# Side-chain replacements in a minibinder against a Mesorhizobium cupin

The starting design is a helical minibinder of 64 residues, and its target is a cupin domain-containing protein from Mesorhizobium.

Target sequence: MKVAKDDVDVRLQLPGAVIRQRLGFGSVAGYDQISAEHFSLSKGVDTTPLFKGLDHDCCQCPHWGYVLEGEITTTNAQGRKETVRKDDLFYWPPGHNVRVEEDAAIIMFSPQHEHSHVIDHMVKKTQR

Starting design: GVEEFRRRLEELAEEYKDNPFEFVEQVKKEDKKFLKENKDPEVREQADEVVHEIMNKFFMDLYQ

Folding the sequences together gives this model.
Amino acid sequence: MKVAKDDVDVRLQLPGAVIRQRLGFGSVAGYDQISAEHFSLSKGVDTTPLFKGLDHDCCQCPHWGYVLEGEITTTNAQGRKETVRKDDLFYWPPGHNVRVEEDAAIIMFSPQHEHSHVIDHMVKKTQR
Amino acid sequence: GVEEFRRRLEELAEEYKDNPFEFVEQVKKEDKKFLKENKDPEVREQADEVVHEIMNKFFMDLYQ
Repeated sequence: MKVAKDDVDVRLQLPGAVIRQRLGFGSVAGYDQISAEHFSLSKGVDTTPLFKGLDHDCCQCPHWGYVLEGEITTTNAQGRKETVRKDDLFYWPPGHNVRVEEDAAIIMFSPQHEHSHVIDHMVKKTQR
Repeated sequence: GVEEFRRRLEELAEEYKDNPFEFVEQVKKEDKKFLKENKDPEVREQADEVVHEIMNKFFMDLYQ
């Protein structure tokens, strides 16, 4: 199956971020459902304010992804940093925050329920 | 310079405190303008840190 970016539903639109998530993007034995995701992120966006209240104030959902444009730095729960750039393949383990160094676009494949939980949390944070 | 750039972004944070979508757009505009006018890698790195600092503070206050 495939889906064009513009046909992937916007789950959340924030100042500096558009988060698209396609639910039900396949499953395999030993895994639950996977979502296919596209994030458009402005330079200066940081997940730290949005992840307050999650376990260790981090996203606990693993992500497998690819950087289409830009530059992004993750910080794990131990404070270790990793920077990914255009054309990098990446794996972000549970326990991360994200800071956008240059206007970026990424695709990700994530455990659907785990990432939907994090996205729902961000939605609640933006509703004050 | 970088200190004037910082003051400009701080003014934007106050001016757009109730309109965070527009705040981000204005920060992007000022950043693009500054980087177009300043090509020294060290100056550009300093400006990037100002953007991150101002953005983080604004959204920490907003999303408490």

Every structure here is a prediction, and each binding outcome is inferred from those structures without any measurement.

The binder meets the target with its second and third helices. From helix 2, Pro20, Phe21 and Val24 gather around target Pro15, while Asp31 pairs with target Lys43. Helix 3 runs from target Lys43 and Arg99, past the loop holding target Gly44 and Asp46, to a helical patch at target Pro49 and Leu50. Residues belong to the binder unless marked as the target's. Each candidate is made from the running best, initially the starting design.

1. Tyr63 to Leu. The tyrosine, at the end of helix 3, rests against target Pro49, Leu50 and Thr126. The candidate is predicted to bind more weakly and is set aside. It has no reliable placement on the target, but a likely reason is that leucine is too short to cover the patch spanned by the aromatic ring.

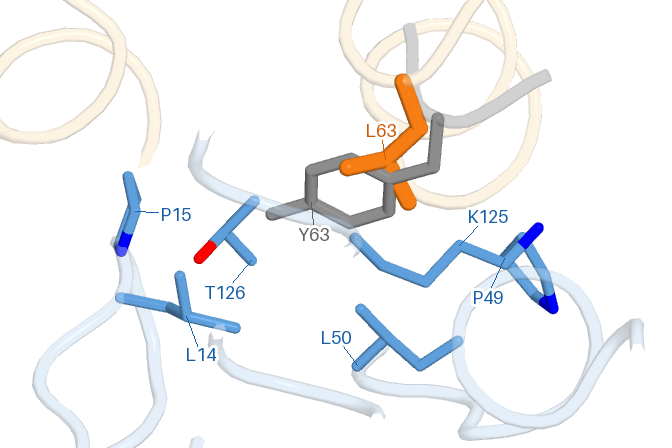
Tyr63 to Leu near target Pro49, Leu50 and Thr126, with the old side chain in gray, the new one in orange and target residues in blue. Throughout, dashed lines are the polar contacts of just the one model drawn; a bond that most other predictions lack is treated as absent in the text.

2. Lys28 to Met, Met55 to Lys, Met60 to Arg and Leu62 to Lys. Lys28 grazes target Ser42 and Asp103, Met55 lies on target Gly44, Met60 meets target Pro49 and Lys52, and Leu62 has no lasting contact. The result is a large predicted loss, and the starting design stays. The complex is too uncertain to read. Added positive charge near target Lys43 and Lys52 may be unfavorable, though no replacement is tested alone.

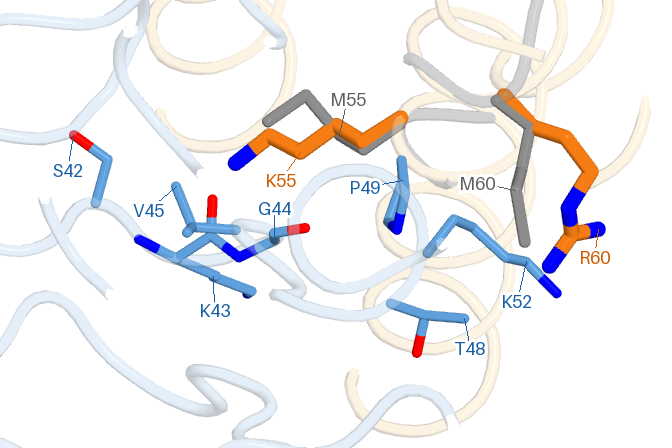
Met60 to Arg and Met55 to Lys, overlaid on the earlier pose beside target Gly44, Pro49 and Lys52.

3. Asn56 to Leu. The asparagine, in helix 3, forms a hydrogen bond with target Asp46. This candidate scores above the starting design and becomes the running best. Leu56 lies against target Asp46 and also reaches target Pro49. Covering the nonpolar proline ring is probably worth more than a hydrogen bond for which water competes.

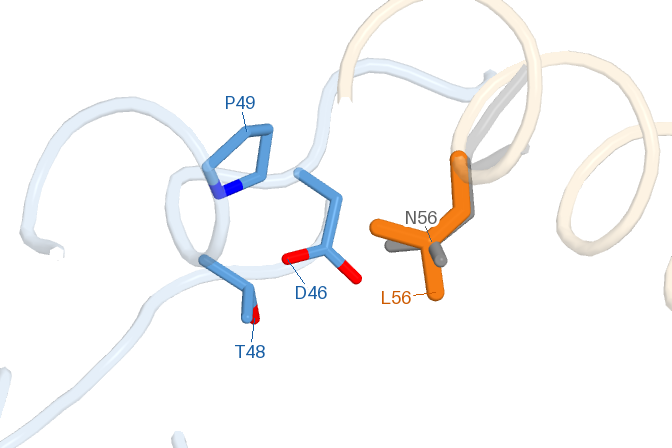
Asn56 to Leu beside target Asp46, Thr48 and Pro49.

4. Asn19 to Asp. This residue sits in the loop before helix 2, with no regular partner on the target. Predicted binding is essentially unchanged, and Asn19 stays. The aspartate finds no partner either, which may be why the charge matters little. Elsewhere, Asp48 stops packing against target Lys43, at no evident cost.

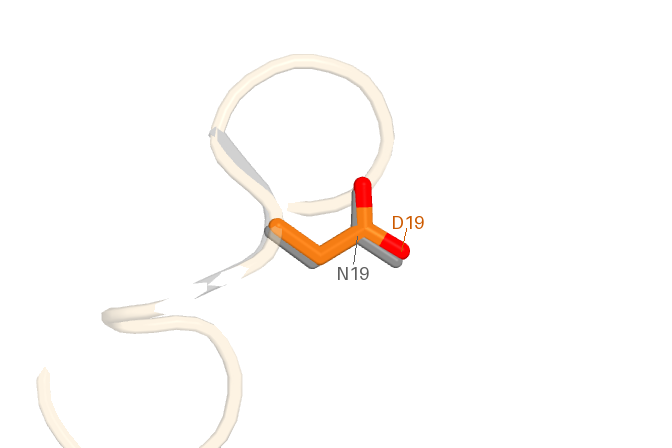
Asn19 to Asp, with no target residue near enough to draw.

5. His52 to Asp. In the running best, this helix 3 histidine leans on target Arg99. The candidate is predicted to bind far more weakly and is dropped. No dependable pose emerges. Although aspartate might seem a good match for arginine, it removes the ring and probably puts a negative charge close to target Asp46 and Glu101.

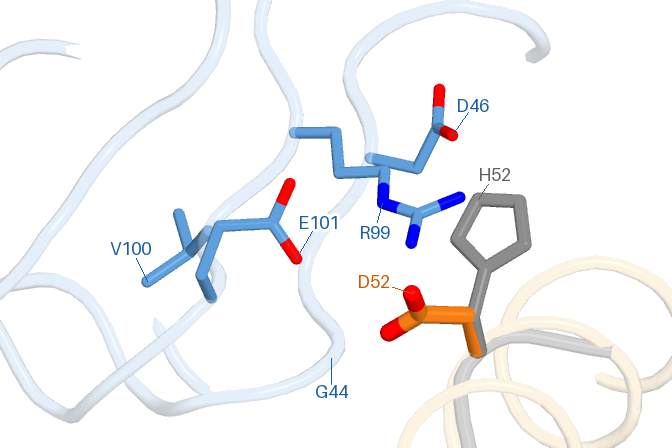
His52 to Asp, overlaid on the earlier pose among target Asp46, Arg99 and Glu101.

6. Val51 to Leu. The valine, in helix 3, only brushes target Gly44. The replacement brings a predicted gain and joins Leu56 in the running best. Leu51 packs against target Lys43, while Asp48 gives up its own packing there but keeps its salt bridge. Leucine's extra length likely lets it reach the hydrocarbon stem of the lysine.

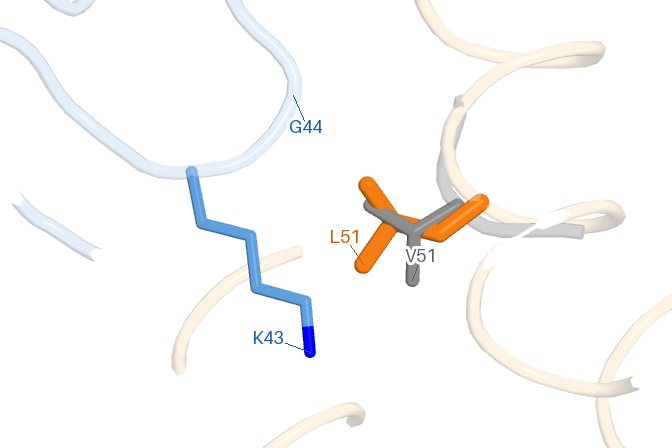
Val51 to Leu next to target Lys43 and Gly44.

7. Glu49 to Ile. The glutamate forms a salt bridge from helix 3 to target Arg99, on a strand. The candidate scores below the running best, so Glu49 remains. Isoleucine makes no persistent contact with the target, suggesting that a useful charge pair is lost with nothing in return.

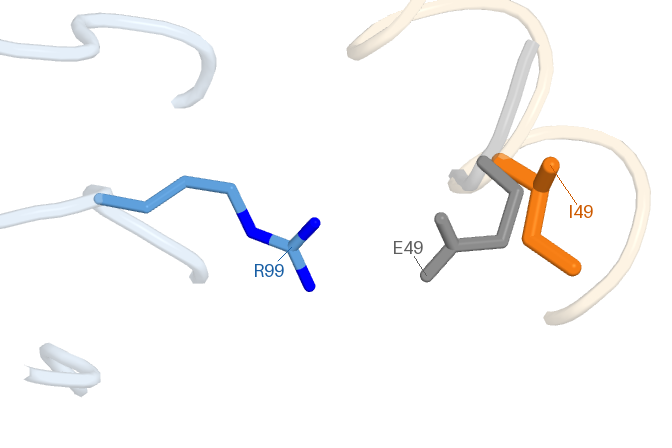
Glu49 to Ile with target Arg99.

8. Asp31 to Thr. The aspartate, in helix 2, both lies against target Lys43 and forms a salt bridge with it. A large predicted loss follows, and the replacement is discarded. Thr31 hardly reaches the lysine, and a hydrogen bond that Lys28 makes to target Ser42 in the running best disappears. New packing of His52 on target Gly44 and Phe59 on target Pro49 does not compensate. The charge pair appears to anchor this part of helix 2.

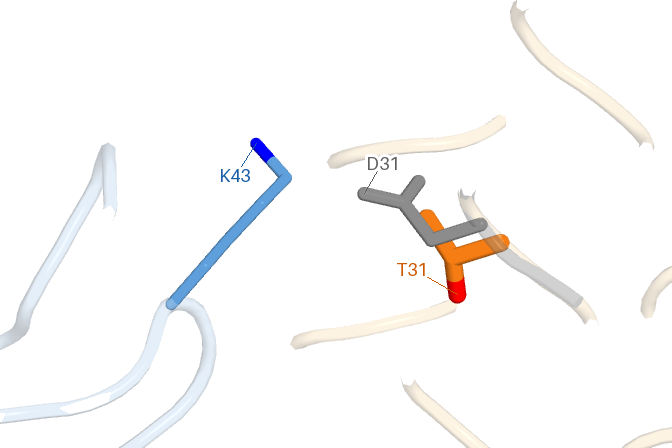
Asp31 to Thr with target Lys43.

9. Asp18 to Asn, Asp48 to Ser, Lys57 to Ala and Met60 to Thr. Asp48 pairs with target Lys43 but sits near the like charge of target Glu102, and Met60 covers target Pro49 and Lys52. The other two have no stable contacts. This combination is predicted to bind more weakly and is not kept. Ser48 only skims target Lys43 and Glu101, as Thr60 does target Pro49. The lost salt bridge, the reduced packing or both could be responsible.

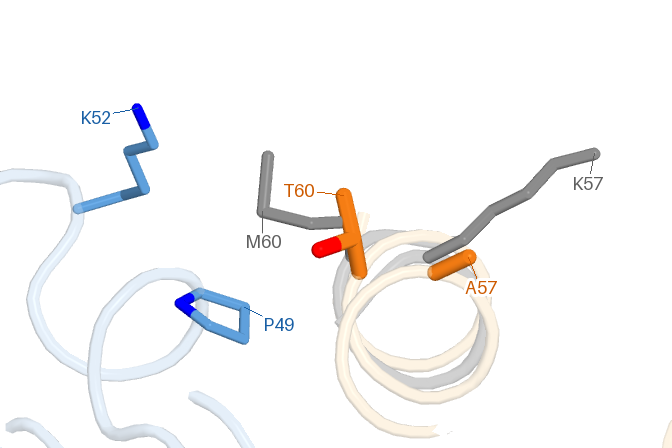
Met60 to Thr and Lys57 to Ala, with target Pro49 and Lys52.

10. Glu11 to Gln, Glu15 to Gln, Lys57 to Ala and Asp61 to Glu. The first two lie in helix 1 and the others in helix 3, all without sustained target contact. The candidate is predicted to bind more tightly, and all four replacements enter the running best. The new residues also stay off the target, so contacts do not explain the gain. A less negative net charge or a steadier helix 3 is possible, but neither is demonstrated.

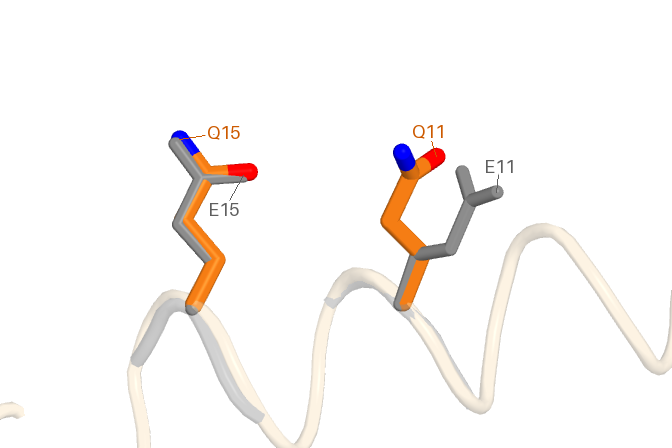
Glu11 to Gln and Glu15 to Gln, with no target residue within drawing range.

11. Phe21 to Leu, Leu51 to Ala, His52 to Arg and Leu56 to Gln. Phe21 spans target Gln13, Leu14 and Pro15, and Leu51 meets target Lys43. His52 rests on target Arg99 and hydrogen-bonds to target Glu101, while Leu56 covers target Asp46 and Pro49. The candidate scores far below the running best and is rejected. Its position on the target is unresolved. Giving up the leucines favored in candidates 3 and 6 plausibly contributes, but their share cannot be separated from that of the two rings.

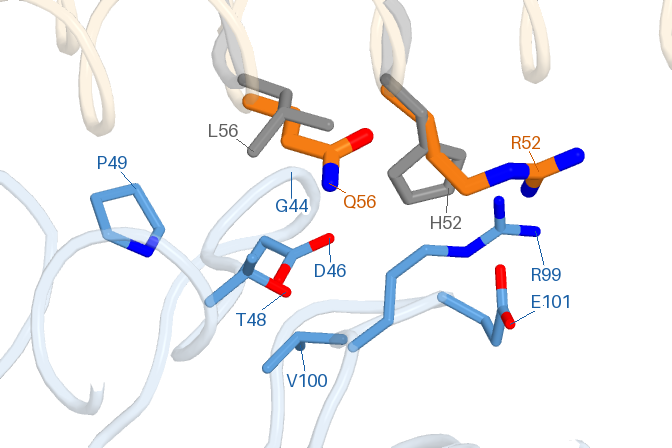
His52 to Arg and Leu56 to Gln, overlaid on the earlier pose near target Asp46, Pro49, Arg99 and Glu101.

12. Lys28 to His, Leu51 to Val, Leu56 to Met and Tyr63 to Phe. Lys28 donates a hydrogen bond to target Ser42, Leu51 touches target Lys43, Leu56 touches target Asp46 and Pro49, and Tyr63 sits on target Pro49, Leu50 and Thr126. Predicted binding is much weaker, leaving the running best as it is. The model offers no trustworthy contacts. Valine already trails leucine at position 51 in candidate 6, and the other changes in shape and hydrogen bonding may add to that cost.

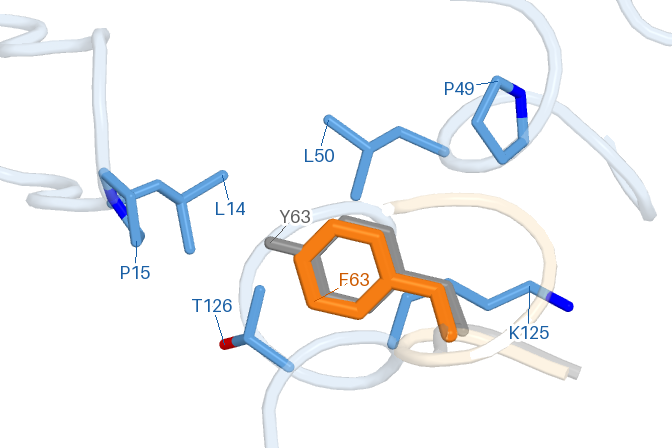
Tyr63 to Phe near target Pro49, Leu50 and Thr126.

13. Arg7 to Lys, Phe21 to Asn, Val50 to Ile and Leu56 to Asn. Arg7 and Val50 do not consistently touch the target. Phe21 lies along target Gln13 to Pro15, and Leu56 on target Asp46 and Pro49. The outcome is a predicted loss, and nothing carries forward. Asn21 retains only target Pro15, Asn56 returns to its hydrogen bond with target Asp46, and Phe59 picks up target Pro49. Undoing candidate 3 probably accounts for some of the loss, and the smaller footprint at position 21 may contribute too.

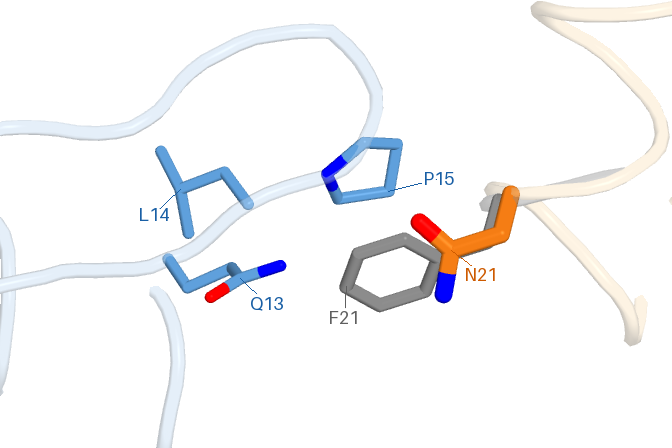
Phe21 to Asn beside target Gln13, Leu14 and Pro15.

14. Phe21 to Asn, Val24 to Glu, Lys28 to Tyr and Met60 to Leu. Phe21 covers target Gln13 to Pro15, and Val24 shares that proline. Lys28 bonds to target Ser42, and Met60 contacts target Pro49 and Lys52. The candidate scores far below the running best and is abandoned. It settles into no convincing pose. Surrounding target Pro15 with polar and charged groups is a plausible cause, although the replacements at 28 and 60 could also matter.

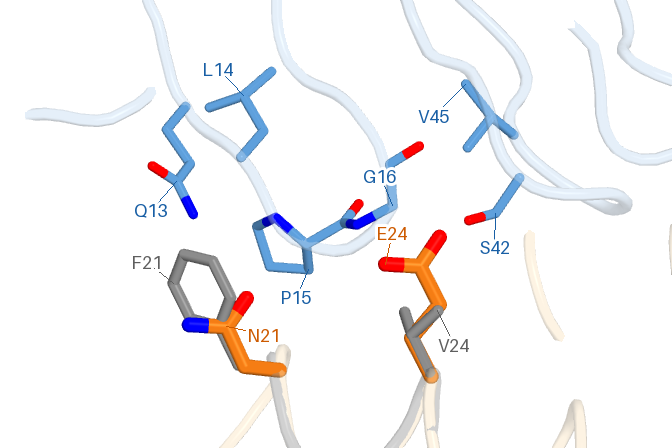
Phe21 to Asn and Val24 to Glu, overlaid on the earlier pose around target Gln13, Leu14 and Pro15.

15. Leu51 to Asp. The leucine lies against target Lys43. The predicted loss is large, and Leu51 is retained. Asp51 makes only glancing contact with target Gly44, and Asp31 loses its salt bridge to target Lys43. His52 trades its hydrogen bond to target Glu101 for bonds to target Asp46 and Arg99. With Asp31 and Asp48 already around the lysine, another carboxylate likely crowds like charges together while removing nonpolar cover.

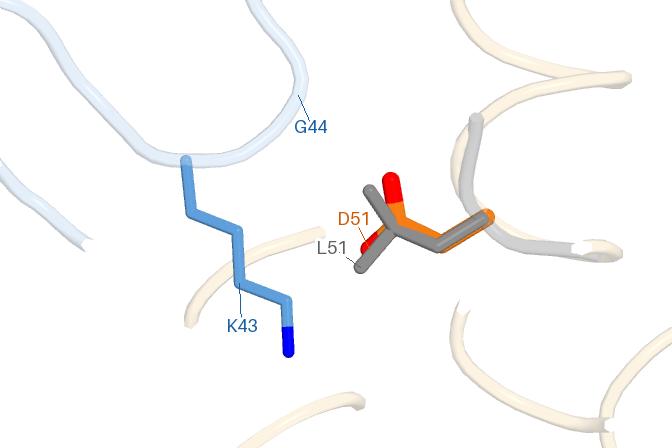
Leu51 to Asp next to target Lys43 and Gly44.

16. Leu35 to Phe. This helix 2 leucine is just within reach of target Lys43. The candidate scores about level with the running best, which keeps Leu35. Phenylalanine touches the lysine just as lightly, so extra bulk at this edge seems to add nothing.

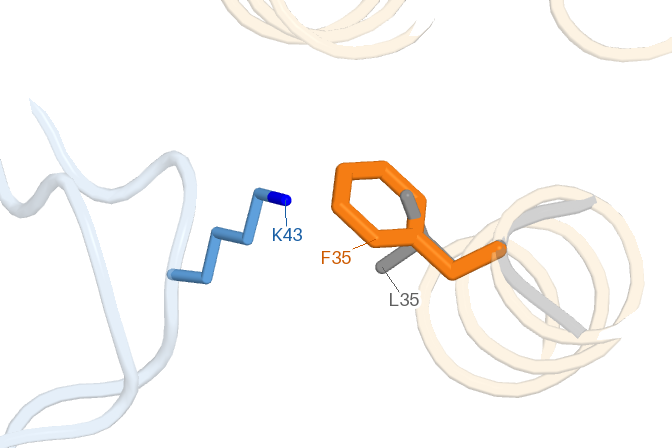
Leu35 to Phe with target Lys43.

The overall best is candidate 10, which is predicted to bind far more tightly than the starting design and has a confidently modelled interface. It carries Asn56 to Leu and Val51 to Leu at the interface, along with Glu11 to Gln, Glu15 to Gln, Lys57 to Ala and Asp61 to Glu.

Final design: GVEEFRRRLEQLAEQYKDNPFEFVEQVKKEDKKFLKENKDPEVREQADEVLHEIMLAFFMELYQ

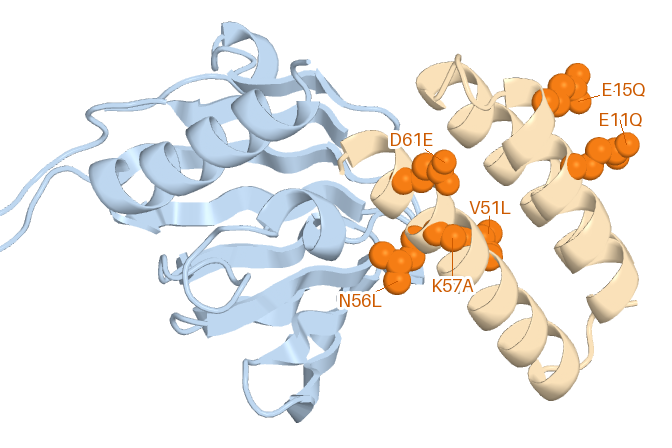
The whole final complex, with the target in pale blue, the binder in pale orange and side chains that differ from the start as orange spheres.

Against this target, the predictions favor a binder that meets both the charge and the hydrocarbon stem of target Lys43, with aspartate at position 31 and leucine at 51. Near target Arg99 and Glu101, they favor glutamate at 49 for its salt bridge and histidine at 52 for its packing and hydrogen bond. Around target Pro49, they prefer leucine to asparagine at 56 and tyrosine to leucine at 63. Each of these preferences is supported by a single replacement.

Nonpolar Phe21 and Val24 on target Pro15, Met55 on target Gly44 and Met60 on target Pro49 also look worth keeping, as do the polar links from Lys28 and Asp48, though the evidence comes only from combined replacements. Pro20 and Phe59 complete the cover of target Pro15 and remain untested. The predictions disfavor removing the salt bridges at 31 and 49, putting aspartate at 51 or 52 merely because a positive target residue is near, and exchanging nonpolar contact residues for polar or charged ones.